# Antibody Fv variants against a Methylobacterium histidine kinase

The target is a histidine kinase from Methylobacterium.

Target sequence: MSVSDILNRACQSEGEEPAIVRLGHHAIELWRAAEEIGDPSLLAALRPLVEHIGRALARDVADEACMDDTLH

Starting Fv, numbered sequentially along each chain: VH: QVQLVQSGAEVKKPGASVKVSCKASGYTFIVSSMHWVRQAPGQGLEWMGYISLDSGATSYHQNFKDRVTMTRDTSISTAYMELSRLRSDDTAVYYCARENLFGSAGDDKFIWGQGTTVTVSS VL: DIVMSQSPSSLSASVGDRVTITCKSSQSLDSLFDGNSDLAWYQQKPGKSPKLLIYWGSTLQSGVPDRFSGSGSGTDFTLTISSLQPEDFATYYCQQDYLLWTFGQGTKLEIK

Predicted structure:
Amino acid sequence: MSVSDILNRACQSEGEEPAIVRLGHHAIELWRAAEEIGDPSLLAALRPLVEHIGRALARDVADEACMDDTLH
Amino acid sequence: QVQLVQSGAEVKKPGASVKVSCKASGYTFIVSSMHWVRQAPGQGLEWMGYISLDSGATSYHQNFKDRVTMTRDTSISTAYMELSRLRSDDTAVYYCARENLFGSAGDDKFIWGQGTTVTVSS
Amino acid sequence: DIVMSQSPSSLSASVGDRVTITCKSSQSLDSLFDGNSDLAWYQQKPGKSPKLLIYWGSTLQSGVPDRFSGSGSGTDFTLTISSLQPEDFATYYCQQDYLLWTFGQGTKLEIK
């Protein structure tokens, strides 16, 4: 299961998502907005943060932090 | 392991256009960019630009901005590069390369396609 | 563009030699968030796509032999092959991904 799969599934209702999953969604939207602005220096500043969040979320997949029946 | 498979070789005449495809196998695009890099015979690697596979936003190198269009179709995990008004010095191998910003553990930072040879001759 | 300058442009060496290739950037490639640098090294053989060796300045790509190592920070980077093998004769490129992408011009490593 990829990070994309986790973010597209969401564990339950919106109010029950783990914080790391919510952070993942916010990181994606932050990156999208920065890309629409099109400032390469801004993107360079944000890339390490986005990469770090992605790795943290991937660790949670391996630990099955979000327990949805569809994940079993 | 993710693989990028590019479309086959093309032979074109000056003034024509070429559209190269790059399909990712076994992978859903998210927070990833597809870069296009070309290499003329005996020459180094030349970055052409990228498209965000996530948002569709593009950034083109100034040398190509008037002639290149990059697109993607997320429903079939495929990116495209179209170069118009071809001339003989556009003869090169064209590579797609994926940059992963938001990947699972063990994913490669950069993944390259096999290359597509485009020959422009009279 | 961030300019990437490789040295030397070509190099002749024998199997077993220690080889170093340098790469200089026109501005720092150090990441603002962590201690990594946005610098990668590739190996390319004729007719093949580039093969990633090192990313983030010094991180060895999975499946790459540990005789390859990357070092440096800021604007100065080095690829080292500790004991050259017959399969290492190729062209090597550095690449920055700090601000868009730029490649060095390449270093051709030939058998002496």

All structures and effects described here are computed predictions, and none has been confirmed by experiment.

## VH CDR2 beside target E35

The first round makes the substitution VH S52Q, replacing a serine that hydrogen-bonds to target E35. This is expected to lower affinity for the target, so the starting design remains the template, the best sequence so far. The glutamine cannot be placed reliably, which leaves the cause open.

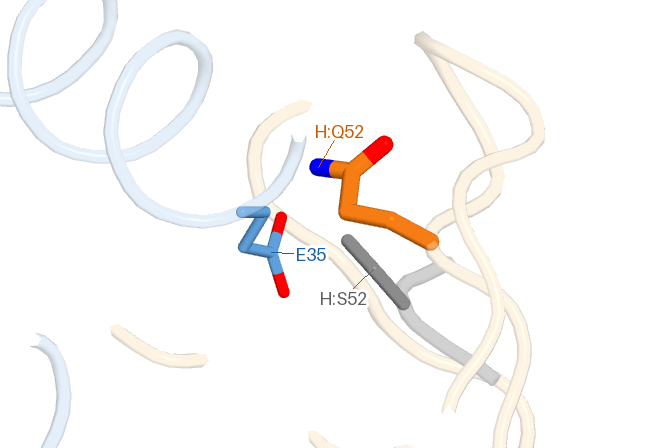
VH S52Q beside target E35, with the old side chain in gray, the new one in orange and the target residue in blue. Here and below, any dashes link polar atoms that lie close in one sampled model; a bond that most other predictions lack is treated as absent in the text.

VH S52G instead removes that serine's side chain, and with it the hydroxyl that meets E35. The sequence containing it is predicted to bind more tightly and becomes the template. Glycine only grazes E35. Taken with the glutamine result, this suggests that space or backbone freedom matters more here than the hydrogen bond.

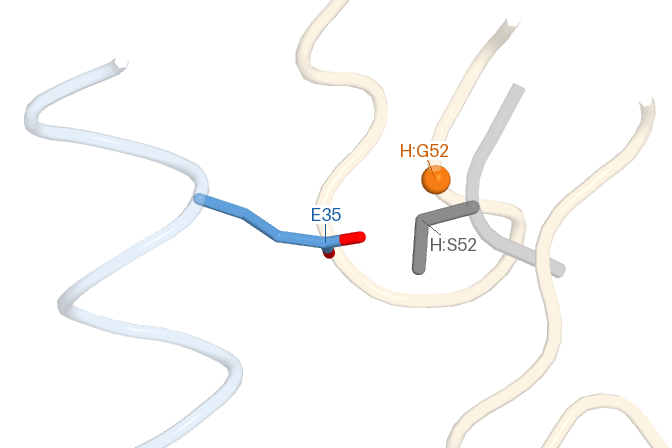
VH S52G beside target E35.

## VH CDR3 against the target helices

VH E99D shortens an acid that forms a salt bridge with target R47 but also lies near the negative charge of target E51. The modelled hold on the target is essentially unchanged, and the template keeps E99. Aspartate loses the bridge and stays near E51, so that ion pair seems to contribute little on balance.

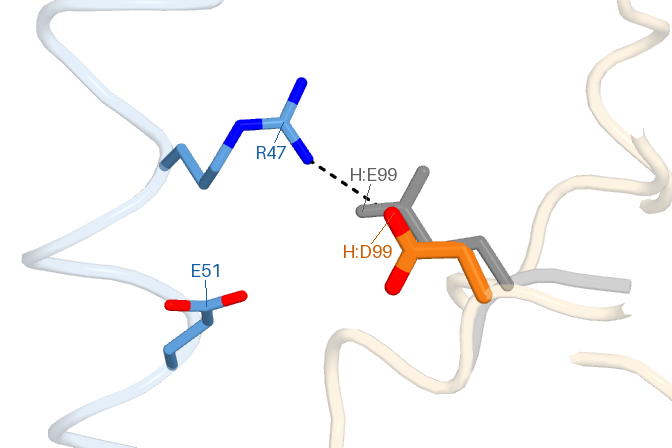
VH E99D with target R47 and E51.

VH F102W enlarges a ring that nestles among target V3, L7, G24, A27, I28, V50 and G54. The substitution is expected to raise affinity and is carried forward. Tryptophan keeps all these neighbours and adds a hydrogen bond to the backbone of target V50. The target's glycines probably leave room for a broad ring in this nonpolar pocket, and the indole NH supplies a donor that phenylalanine lacks.

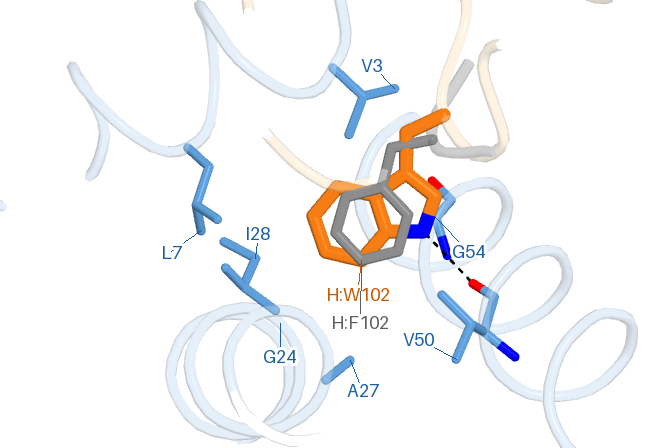
VH F102W among target V3, L7, G24, A27, I28, V50 and G54.

## VL CDR1 at target A45

VL L32Y replaces a leucine resting against target A45. This sequence is predicted to bind about as tightly as the template, which retains leucine. Tyrosine rests on the same alanine, whose small methyl group presumably offers a larger ring little extra surface.

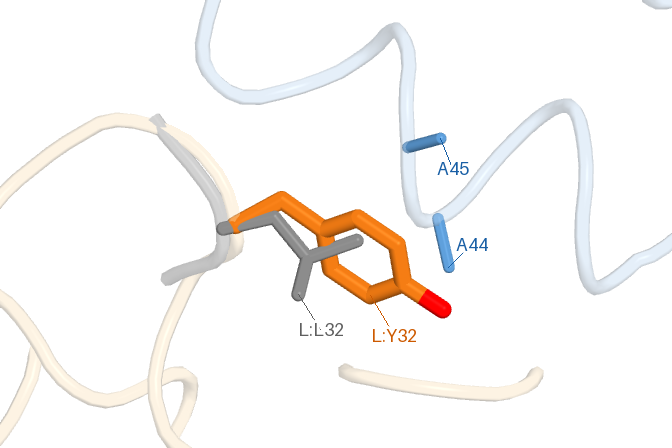
VL L32Y near target A44 and A45.

## Across the VH loops

The next round combines VH Y50I, A57Y and W102Q. In the template, Y50 brushes target E35 and L43, A57 lies against E35, and W102 fills the nonpolar pocket. With all three, the predicted hold loosens greatly, and none is kept.

The Fv shifts on the target. VH I50 has no lasting contact, Y57 spreads over target E35, G38 and L43, and Q102 gives up the pocket packing for a backbone hydrogen bond with target E51. Losing the buried indole is the likeliest cause, although this round cannot separate the substitutions.

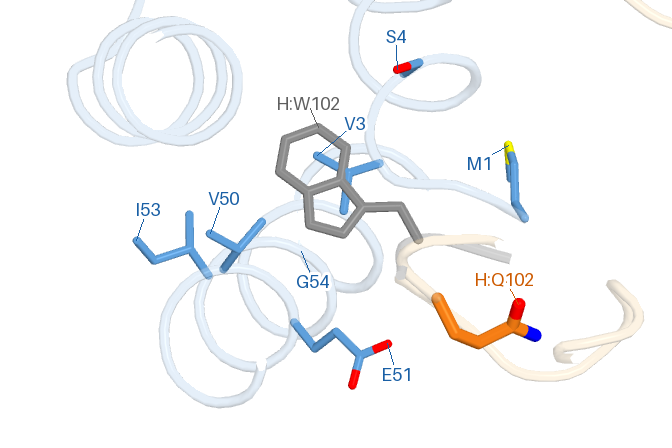
VH W102Q with target M1, V3, S4, V50, E51, I53 and G54.

VH S32Y, in CDR1, puts a large ring in place of a serine that just reaches target E35. It is expected to lower affinity, so serine stays. The tyrosine merely skims target S4, while VH I30, V31 and L101 lose their packing against target S4, W31 and E51, respectively. Some contacts form elsewhere, but the added bulk appears to unsettle its neighbours.

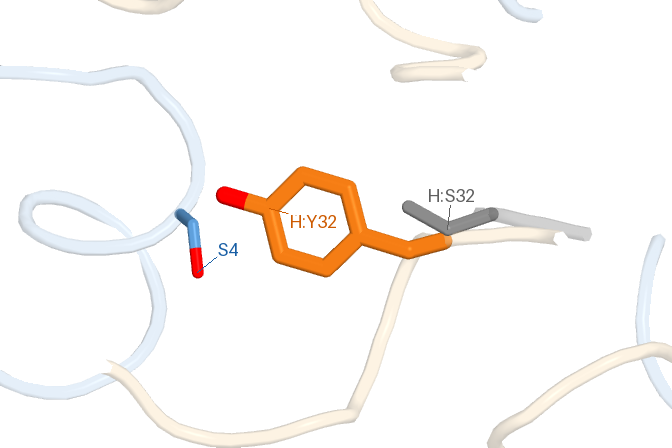
VH S32Y near target S4.

## Around the target helix bearing R47 and E51

VH G103F, VL F33L and VL D97Y come together in one round. Beforehand, VH G103 has no persistent partner, VL F33 covers target P48, L49 and H52, and VL D97 makes a backbone hydrogen bond with target R47. The sequence containing all three is predicted to bind more tightly and becomes the template.

VH F103 lightly touches target E51, VL L33 keeps P48 and L49 but leaves H52, and VL Y97 preserves the backbone bond. Nearby, VL D38 is no longer close to the like charge of E51, though VL D34 loses a salt bridge with target R55. These contacts do not clearly explain the gain, and no single substitution can take the credit.

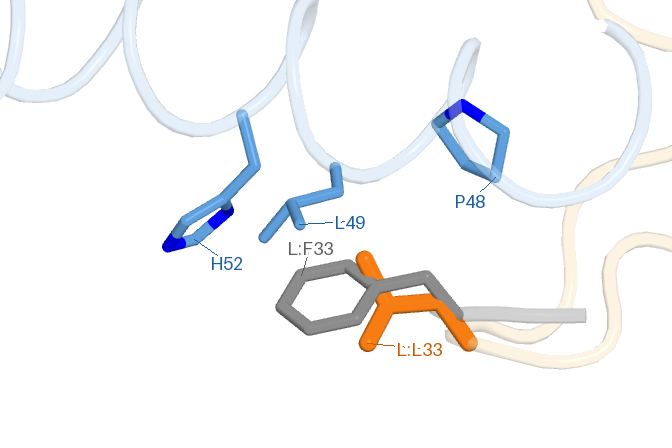
VL F33L against target P48, L49 and H52.

VH W102T puts a small, branched side chain in place of the indole, which now touches target V3, L7, G24, I28, V50, G54 and L57. The computed hold loosens, and the template keeps tryptophan. Threonine reaches only V3, V50 and G54 and lacks the hydrogen bond to the V50 backbone. An underfilled pocket would account for this, and also fits the phenylalanine and glutamine variants.

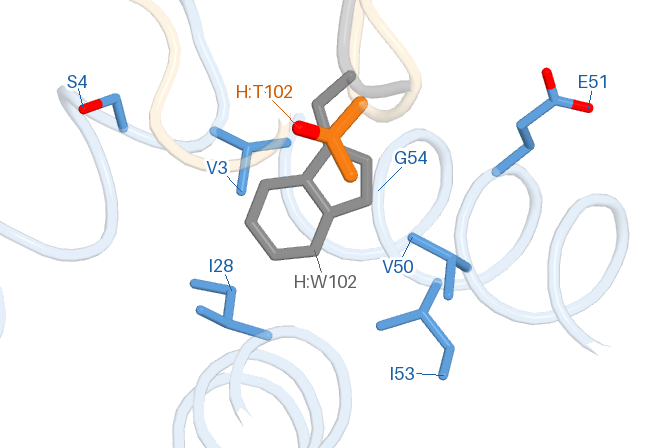
VH W102T with target V3, S4, I28, V50, E51, I53 and G54.

VL D34L removes the charge from a CDR1 residue in glancing contact with target P48 and R55. It is expected to leave affinity intact and is not carried forward. Leucine settles against target P48 and H52, but this extra packing may be too exposed to count for much.

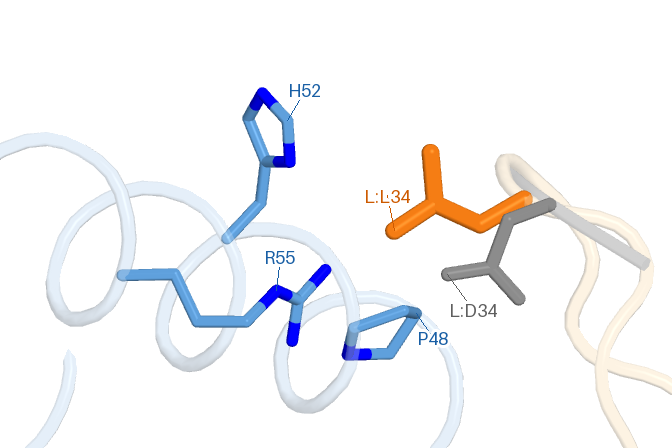
VL D34L with target P48, H52 and R55.

## The rim of the interface

VH I30M replaces a CDR1 isoleucine lying against target S4 and I28. The sequence is predicted to bind with much the same tightness, so isoleucine remains. Methionine keeps both contacts and extends to target L7, with the cost of ordering a flexible chain perhaps offsetting its longer reach.

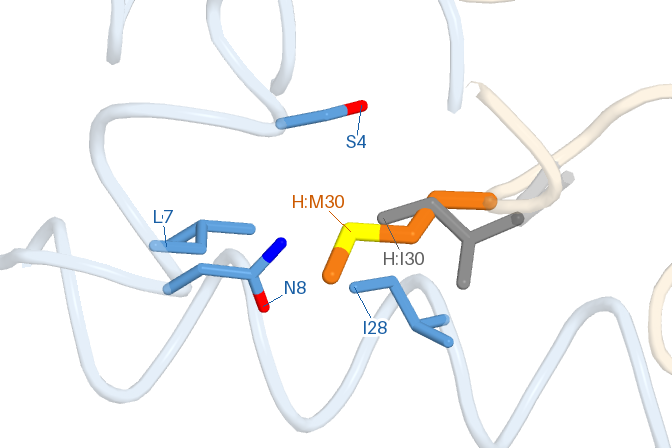
VH I30M with target S4, L7, N8 and I28.

Another round joins VH D54Y, VH A57Y and VL L99S. VH D54 forms a salt bridge with target R32, VH A57 sits against target E35, and VL L99 leans on target P40. With these substitutions the modelled hold loosens, and the template stands.

VH Y54 trades the salt bridge for a hydrogen bond to target E29 while lying along I28 and R32, and VH Y57 meets target E35 and G38. VL S99 hardly reaches P40, and VL L100 loses that proline too. Uncovering P40 could outweigh the new aromatic contacts, but the individual effects are unresolved.

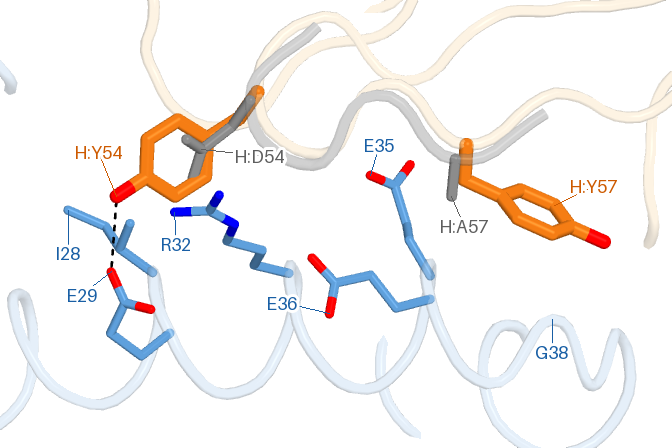
VH D54Y and A57Y with target I28, E29, R32, E35, E36 and G38.

VL L33Y puts a ring back where leucine contacts target P48 and L49. Affinity is expected to stay about the same, and leucine is retained. Tyrosine keeps those contacts and both touches and hydrogen-bonds to target H52. Engaging that histidine therefore seems optional.

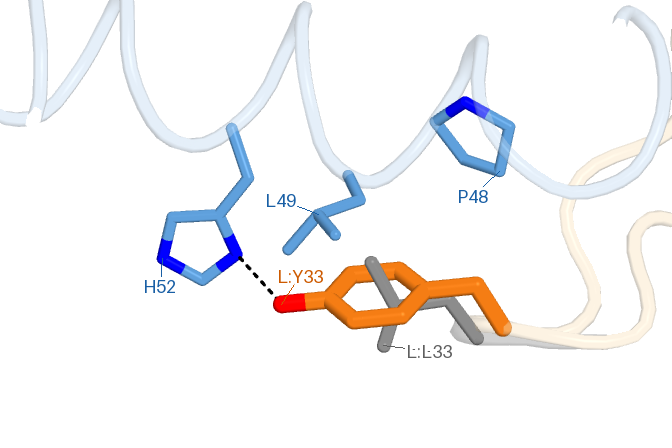
VL L33Y against target P48, L49 and H52.

VH D54G removes the acid paired with target R32, this time as a lone substitution. The sequence is predicted to bind about as tightly as before, and the template keeps D54. Glycine makes only faint contact with R32, while VH A57 picks up target E36. The salt bridge looks dispensable, so its loss alone probably does not explain the round containing D54Y.

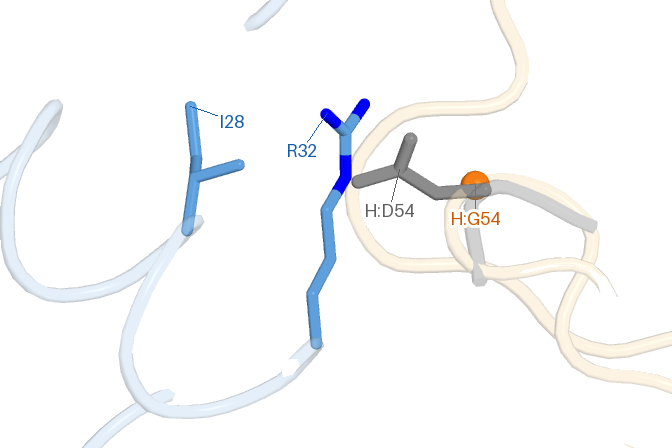
VH D54G near target I28 and R32.

VH Y50D exchanges the ring that brushes target E35 and L43 for a short acid. The computed hold is essentially unchanged, and tyrosine stays. Aspartate finds no stable partner on the target, consistent with a position that contributes little directly.

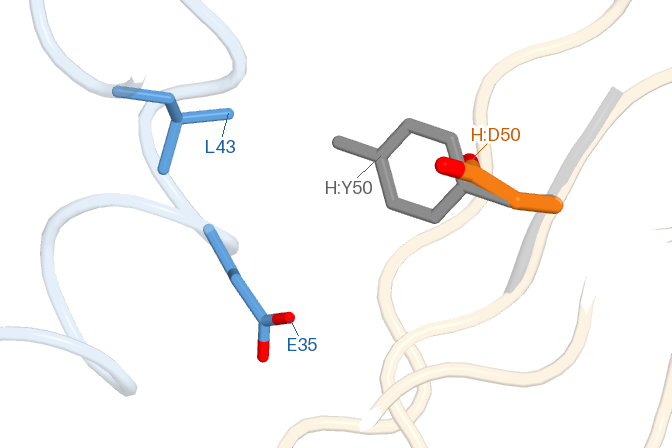
VH Y50D near target E35 and L43.

## VL CDR3 at target R47

VL Y97S trims the residue that makes a backbone hydrogen bond with target R47. It is expected to leave affinity intact, and the template is unaltered. Serine makes the same bond, as aspartate and tyrosine do, which suggests that the main chain matters more here than the side chain.

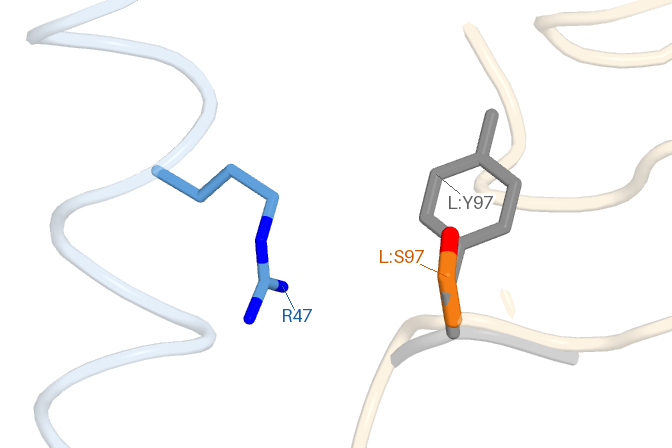
VL Y97S beside target R47.

## The interface as a whole

The best design carries VH S52G, F102W and G103F with VL F33L and D97Y. It is predicted to bind far better than the start, and its interface is modelled with confidence.

Its sequence is: VH: QVQLVQSGAEVKKPGASVKVSCKASGYTFIVSSMHWVRQAPGQGLEWMGYIGLDSGATSYHQNFKDRVTMTRDTSISTAYMELSRLRSDDTAVYYCARENLWFSAGDDKFIWGQGTTVTVSS VL: DIVMSQSPSSLSASVGDRVTITCKSSQSLDSLLDGNSDLAWYQQKPGKSPKLLIYWGSTLQSGVPDRFSGSGSGTDFTLTISSLQPEDFATYYCQQYYLLWTFGQGTKLEIK

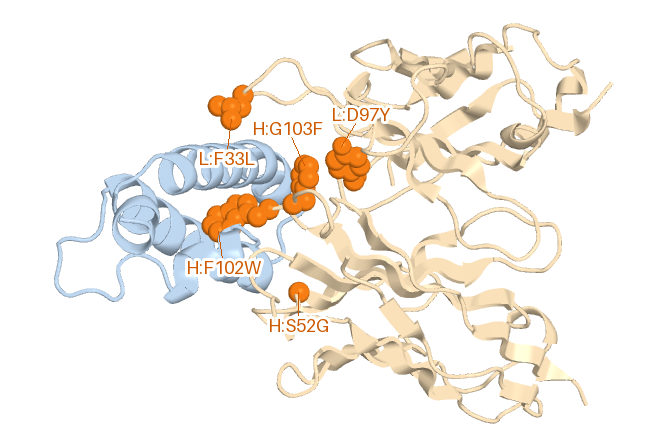
The whole final complex, with the target in pale blue, the Fv in pale orange and the side chains that differ from the start as orange spheres.

Above all, the predictions favor a large aromatic at VH 102, with tryptophan the best of those tried, filling the pocket around target V3, L7, I28, V50 and G54 and bonding to the V50 backbone. Nonpolar VH I30, V31 and L101 surround it. They also favor glycine at VH 52 and a small residue at VH 32. VH F103, VL L33 and VL Y97 are supported as a set, although VL 33 accepts tyrosine over target P48 and L49, and VL 97 accepts serine.

In the best model, VH E99 and VL D38 pair with target R47, VH K109 pairs with target E51, and VL L99 and L100 cover target P40, a contact probably worth preserving. The salt bridges from VH 54 and 99 can each be lost at little predicted cost, and extra rim contacts from VH 30, VL 33 or VL 34 bring no clear gain. What the predictions discourage is a small or polar residue at VH 102, and added bulk at VH 32 or 52.